Designing a minibinder against bacterial arsenate reductase

This site on bacterial arsenate reductase posed a problem of mixed chemistry: nonpolar side chains on helices and loops lay among charged ones. A binder had to cover the greasy surface while leaving those charges access to water or a partner. All structures and binding effects described here were computed, and none was measured.

The target sequence was: MTNHDTFNVLFLCTGNSSRSIIAEAILNAIGAGRFRAYSAGSHPTGSVHPLAVEAIERLRFPARDLRSKSWDEFAVADAPHMHFVITVCDKAAGEVCPSWPGHPITAHWSVEDPATFVGGEQEQRQLFGKVCREIKNRLDIFAMLPFEKLSRMAIEEELSAIARPDASPENPRFGG

The starting binder, 74 residues in three helices, was: MVGLYEFKQMLIEEFKKNPKLEEKLIEAFKKQFRENAEYILKRVGYSPEYEKFHEEQMQKHVNQLKEEFKELRQ

Here is the predicted structure of the unmutated complex.
Amino acid sequence: MTNHDTFNVLFLCTGNSSRSIIAEAILNAIGAGRFRAYSAGSHPTGSVHPLAVEAIERLRFPARDLRSKSWDEFAVADAPHMHFVITVCDKAAGEVCPSWPGHPITAHWSVEDPATFVGGEQEQRQLFGKVCREIKNRLDIFAMLPFEKLSRMAIEEELSAIARPDASPENPRFGG
Amino acid sequence: MVGLYEFKQMLIEEFKKNPKLEEKLIEAFKKQFRENAEYILKRVGYSPEYEKFHEEQMQKHVNQLKEEFKELRQ
């Protein structure tokens, strides 16, 4: 596998314990050979949430080598050059990523933070499952885009389209 | 609840019980992959080049699945 054939993708959230961890694991699993995924946080918790590991493993993907870490690790001269930087943060104005060398393509995919859920463990597990499915659905499309043939503007448009919530007649937010 | 090792053991037993299970899983994967490809092509435009790209990617994934299933049945 050559560097020319591999896109580096950095996923960011605040704590780097759940959402960006899940995204990193999924893309490395479904995009192996074409993508190399990483994750980081603006205010890392320092540990990966156990329910994030559980959700990844339910998809039959590896959850090893996952670590909660600061985005500062990717803002140094010897860090991998990032082609894409994707935030997977809450709508409440999640934290902003730093500027990256090489002018990566950026996108924002709004995702609830399941780690802050207050309630029973089974309900929290269900929320992690929902978040994991939302992230996977977006990455299934992302990994199939013909980036090599699309202009930067077309890529940005498609990443924005992926970010939009799935609109459905059965969704209560759209039924009223 | 079920870890990765235990899940793999369950798959091994299911393959023994259901001799056509591999074919069904591959066809389900292909169906979903092609639905995603159609969604993308409706947005970025149909071209023989994009369609070829998706078919090649799909076949790479199918080959990987077949190797994983072969290992599970050994």

The first variant combined K to E at position 24, V to L at position 44 and K to E at position 52, and was predicted to improve binding. On binder helix 2, the longer leucine kept valine's contacts with target L150 and E158 and also reached P146. Neither of the other positions had a lasting contact. Better nonpolar coverage was a plausible cause, but the pose shifted and no substitution was isolated. All three were carried forward.

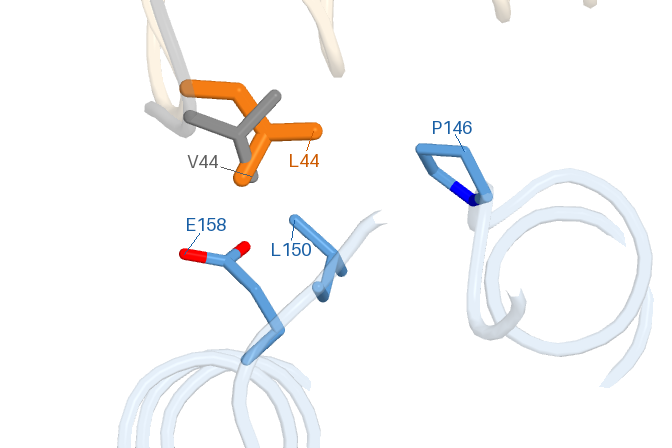
V to L at position 44, with the old side chain gray, the new one orange, and target P146, L150 and E158 blue. Each close-up shows one of several predicted models, with close polar atoms joined by dashes; some don't hold up in repeat predictions, and the text doesn't count them.

H to F at position 54, on helix 3, was predicted to be beneficial. Histidine had hydrogen-bonded to the backbone of target M144, whereas phenylalanine lay against M144 and P146. Covering these nonpolar residues apparently outweighed the lost bond, and this became the best design so far.

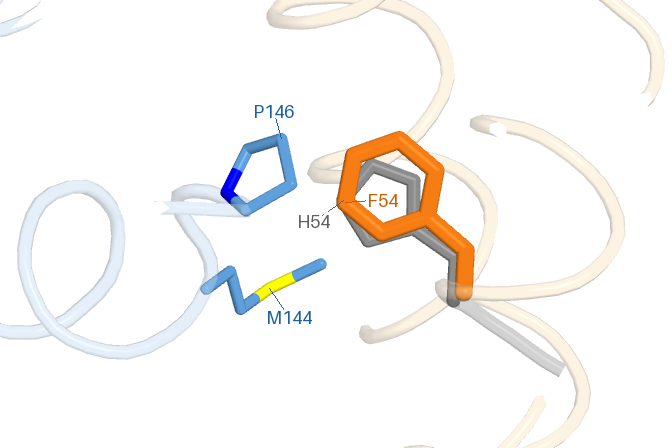
H to F at position 54, beside target M144 and P146.

Next came L to F at position 44, E to D at position 49 and F to A at position 53, which together ranked far lower. The pose moved, and binder F44 met target I141, E158 and A161. On helix 3, the shorter aspartate lost the salt bridge to target K149, while alanine kept K149 but gave up R34, L145 and P146. Removing such a broadly engaged ring probably contributed.

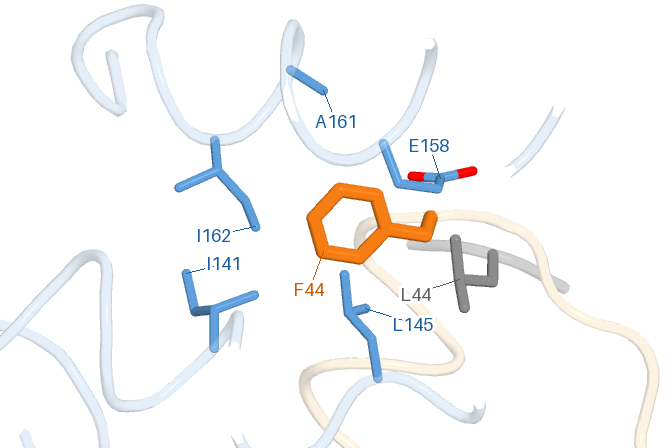
L to F at position 44, with the old binder overlaid on the new pose near target I141, E158 and A161.

F to Y at position 33, on helix 2, was predicted to be neutral. Either ring rested on target M144, so the hydroxyl seemed to add little, and phenylalanine stayed.

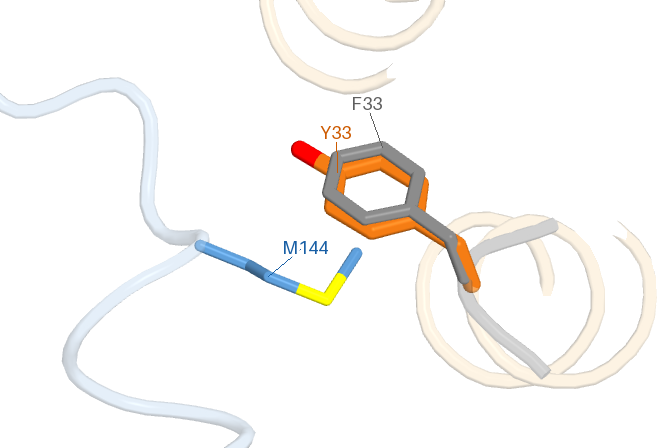
F to Y at position 33, beside target M144.

With Q to E at position 57, the ranking hardly moved. Both side chains only grazed target R34 from helix 3, and the new negative charge formed no salt bridge. Glutamine was retained.

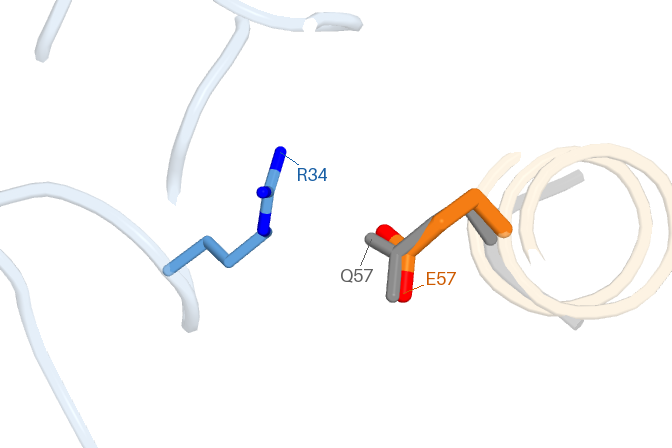
Q to E at position 57, near target R34.

For F to Q at position 54, the predicted effect was negative. The polar amide lost target P146 and only brushed M144, suggesting poorer coverage of that patch. The pose also shifted, and binder E49 lost its salt bridge to target K149.

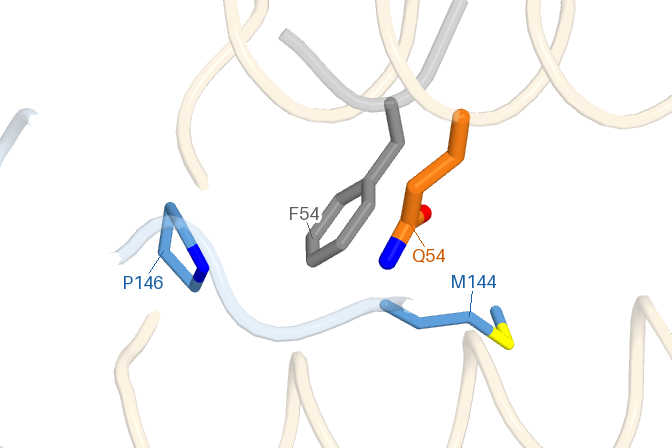
F to Q at position 54, with target M144 and P146.

F to I at position 54 ranked lower than the best design so far. Isoleucine scarcely reached target M144 and missed P146, although binder H61 gained a hydrogen bond to the backbone of target I30. Being nonpolar was apparently insufficient, perhaps because a side chain branched close to the backbone fitted poorly.

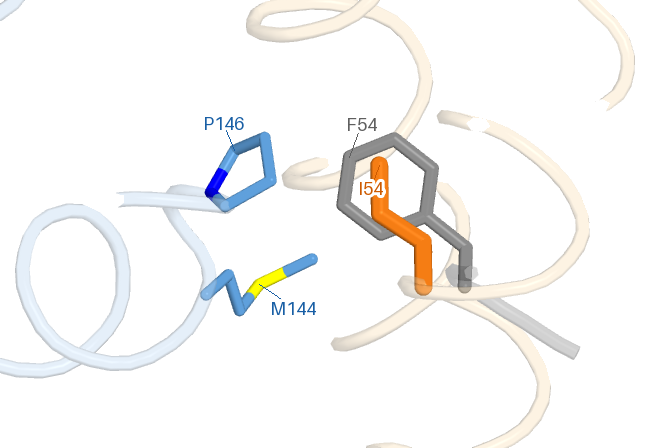
F to I at position 54, with target M144 and P146.

A variant with F to L at position 7, R to V at position 43 and E to P at position 49 was predicted to impair binding severely. Position 7, on helix 1, let go of target R60. Valine, on helix 2, met target P172 in place of E158 and A161, and the salt bridges to E158 and K149 both vanished as the pose changed. Lost charge pairing may have mattered, as may proline's constraint on the helix 3 backbone.

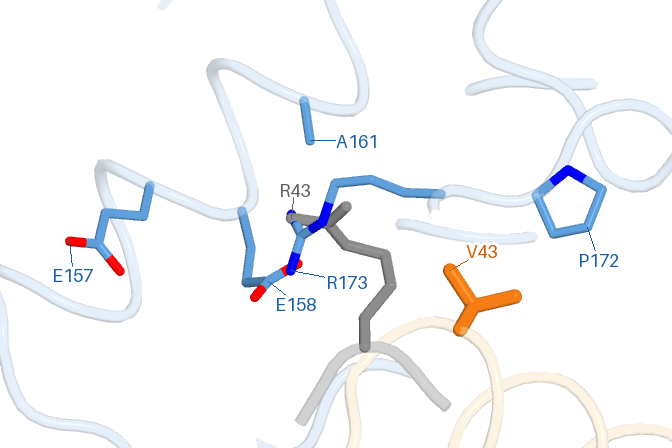
R to V at position 43, near target E158, A161 and P172.

E to K at position 71, late in helix 3, ranked higher and was kept. Neither residue had a stable target contact, so local interactions did not explain the result. The pose shifted, however: binder M1 moved from target R58 onto D140, I141 and M144, while binder F7 and N36 left target R60 and I141, respectively. The charge reversal may have acted indirectly.

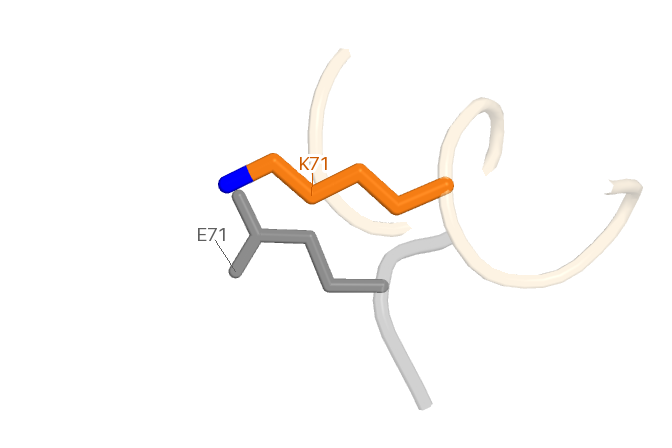
E to K at position 71, with no target residue close enough to draw.

F to L at position 54 was predicted to be neutral and was not adopted. Leucine only skimmed target M144, but binder R43 gained contact with target I141, and binder L44 with target L145. Those gains may have compensated. Contacts at position 54 alone did not explain why leucine fared better than isoleucine, which had been tried in an earlier design.

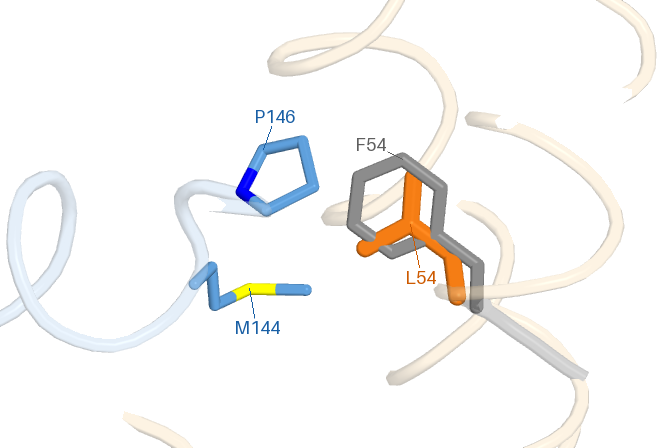
F to L at position 54, with target M144 and P146.

Together, Y to F at position 5, E to G at position 13 and Y to F at position 50 were predicted to be deleterious. Position 50, on helix 3, still covered target P146, K149 and L150. Position 5, on helix 1, lost target A29, I30 and F61, and binder M1 left its patch as the pose moved. Position 13 had no steady contact, but glycine could have loosened helix 1, so the missing hydroxyls could not be singled out.

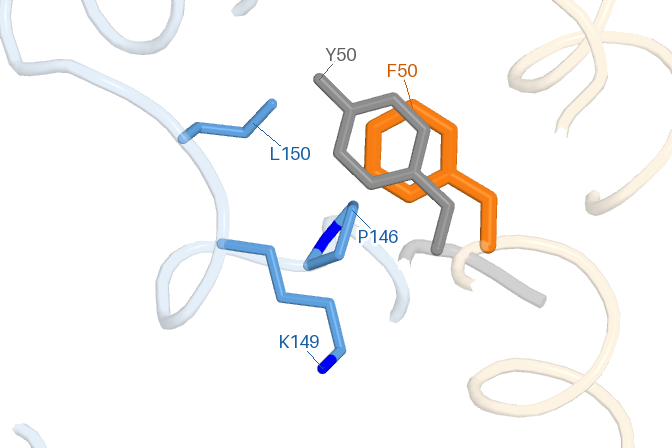
Y to F at position 50, beside target P146, K149 and L150.

Y to F at position 39 left the ranking about level. This helix 2 ring exchanged target loop residues P169, P172 and F174 for I141, seemingly an even trade between nonpolar surfaces. Tyrosine remained.

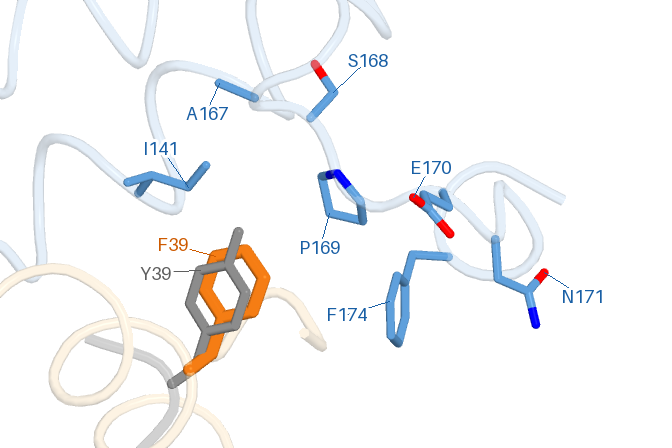
Y to F at position 39, near target I141, P169 and F174.

Combining F to Y at position 33, S to D at position 47 and Y to L at position 50 had essentially no predicted effect. Binder Y33 stayed on target M144, and loop position 47 remained uninvolved. Leucine held target P146 and K149 without L150, suggesting that a ring at position 50 was dispensable in this setting. None was kept.

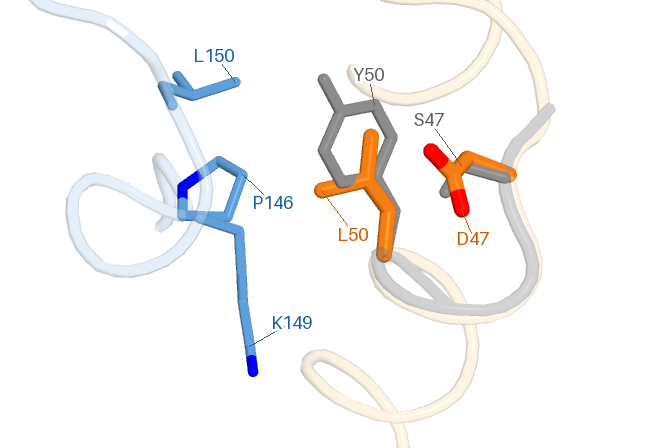
Y to L at position 50 and S to D at position 47, with target P146, K149 and L150.

The variant with F to Y at position 33, F to K at position 54 and K to E at position 71 ranked far lower. Binder Y33 still met target M144, but K54 found no stable partner, and binder M1 lost target D140, I141 and M144 in a shifted pose. Placing a charge by the nonpolar patch and undoing the position 71 substitution were both plausible causes.

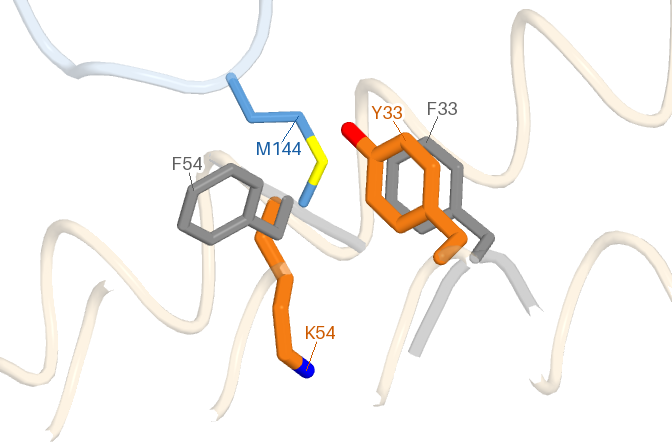
F to Y at position 33 and F to K at position 54 near target M144, with the old binder overlaid on the new pose.

F to Y at position 33, S to K at position 47 and F to L at position 54 were jointly predicted to be neutral, leaving the best design so far unchanged. Binder Y33 kept target M144, and K47 made no lasting contact. Leucine again only grazed M144, perhaps offset by binder R43 reaching target I141 and binder L44 reaching target L145 and L150.

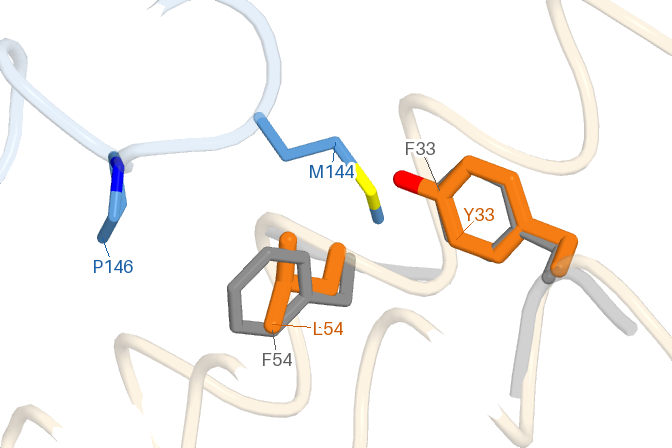
F to L at position 54 and F to Y at position 33, with target M144 and P146.

For Y to F at position 39, L to F at position 44 and F to S at position 53, the predicted effect was strongly negative. Binder F39 hardly reached target I141, and F44 traded target P146 for L145. The small, polar serine kept target P146 but lost R34, E148 and K149. Both variants that removed the ring at position 53 also enlarged position 44, so either change could have been responsible.

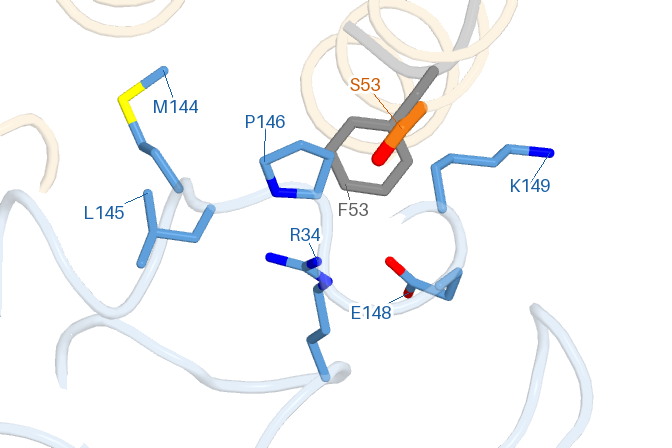
F to S at position 53, near target R34, P146, E148 and K149.

Y to A at position 39, F to S at position 54 and E to K at position 56 were predicted to be highly deleterious in combination. Alanine retained only target P169, serine lost M144 and P146, and position 56 had no steady partner either way. Removing two rings probably uncovered too much nonpolar surface, despite a new salt bridge between binder E13 and target R60.

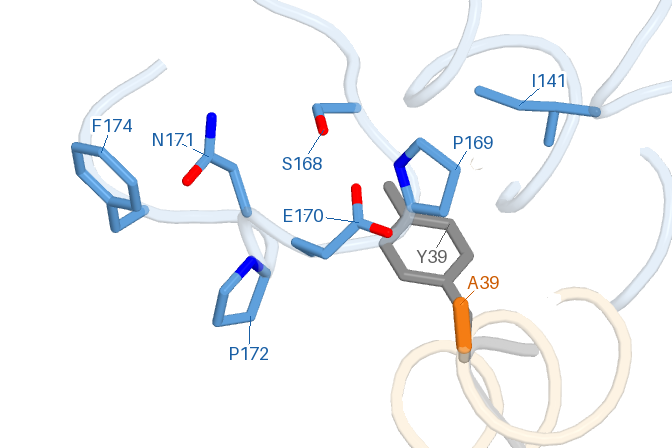
Y to A at position 39, near target P169, P172 and F174.

The best design overall carried K to E at positions 24 and 52, V to L at position 44, H to F at position 54 and E to K at position 71. It ranked far higher than the start, and its interface was predicted with confidence.

Its sequence was: MVGLYEFKQMLIEEFKKNPKLEEELIEAFKKQFRENAEYILKRLGYSPEYEEFFEEQMQKHVNQLKEEFKKLRQ

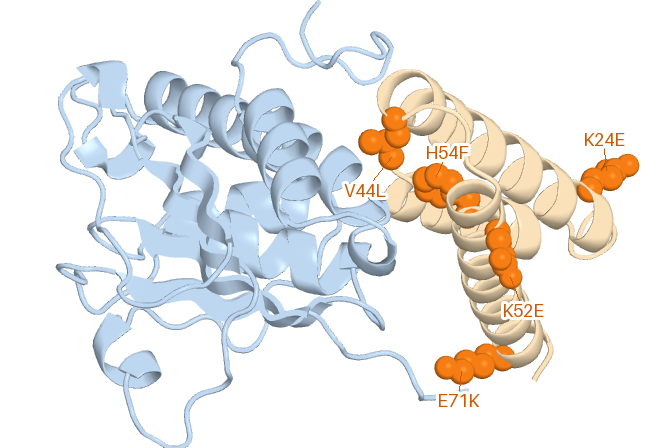
The final complex, with the target pale blue, the binder pale orange and the substituted side chains as orange spheres.

The predictions favored nonpolar coverage of target M144 and P146, supplied by binder M1, L4, F33, I40, L44, Y50, F53 and F54. The clearest evidence came from binder position 54, where phenylalanine was preferred to histidine, glutamine and isoleucine, and leucine was tolerated. Positions 33 and 39 accepted either phenylalanine or tyrosine, and lysine was favored over glutamate at position 71, away from the interface.

Less directly, the combined variants supported leucine at binder position 44, a large ring at 53, tyrosine at 5 and a bulky hydrophobic residue at 50, with R43 and E49 facing the opposite charges of target E158 and K149. The predictions argued against polar or charged residues at position 54, and against combinations that replaced interface rings with small side chains or stripped away those flanking charge pairs.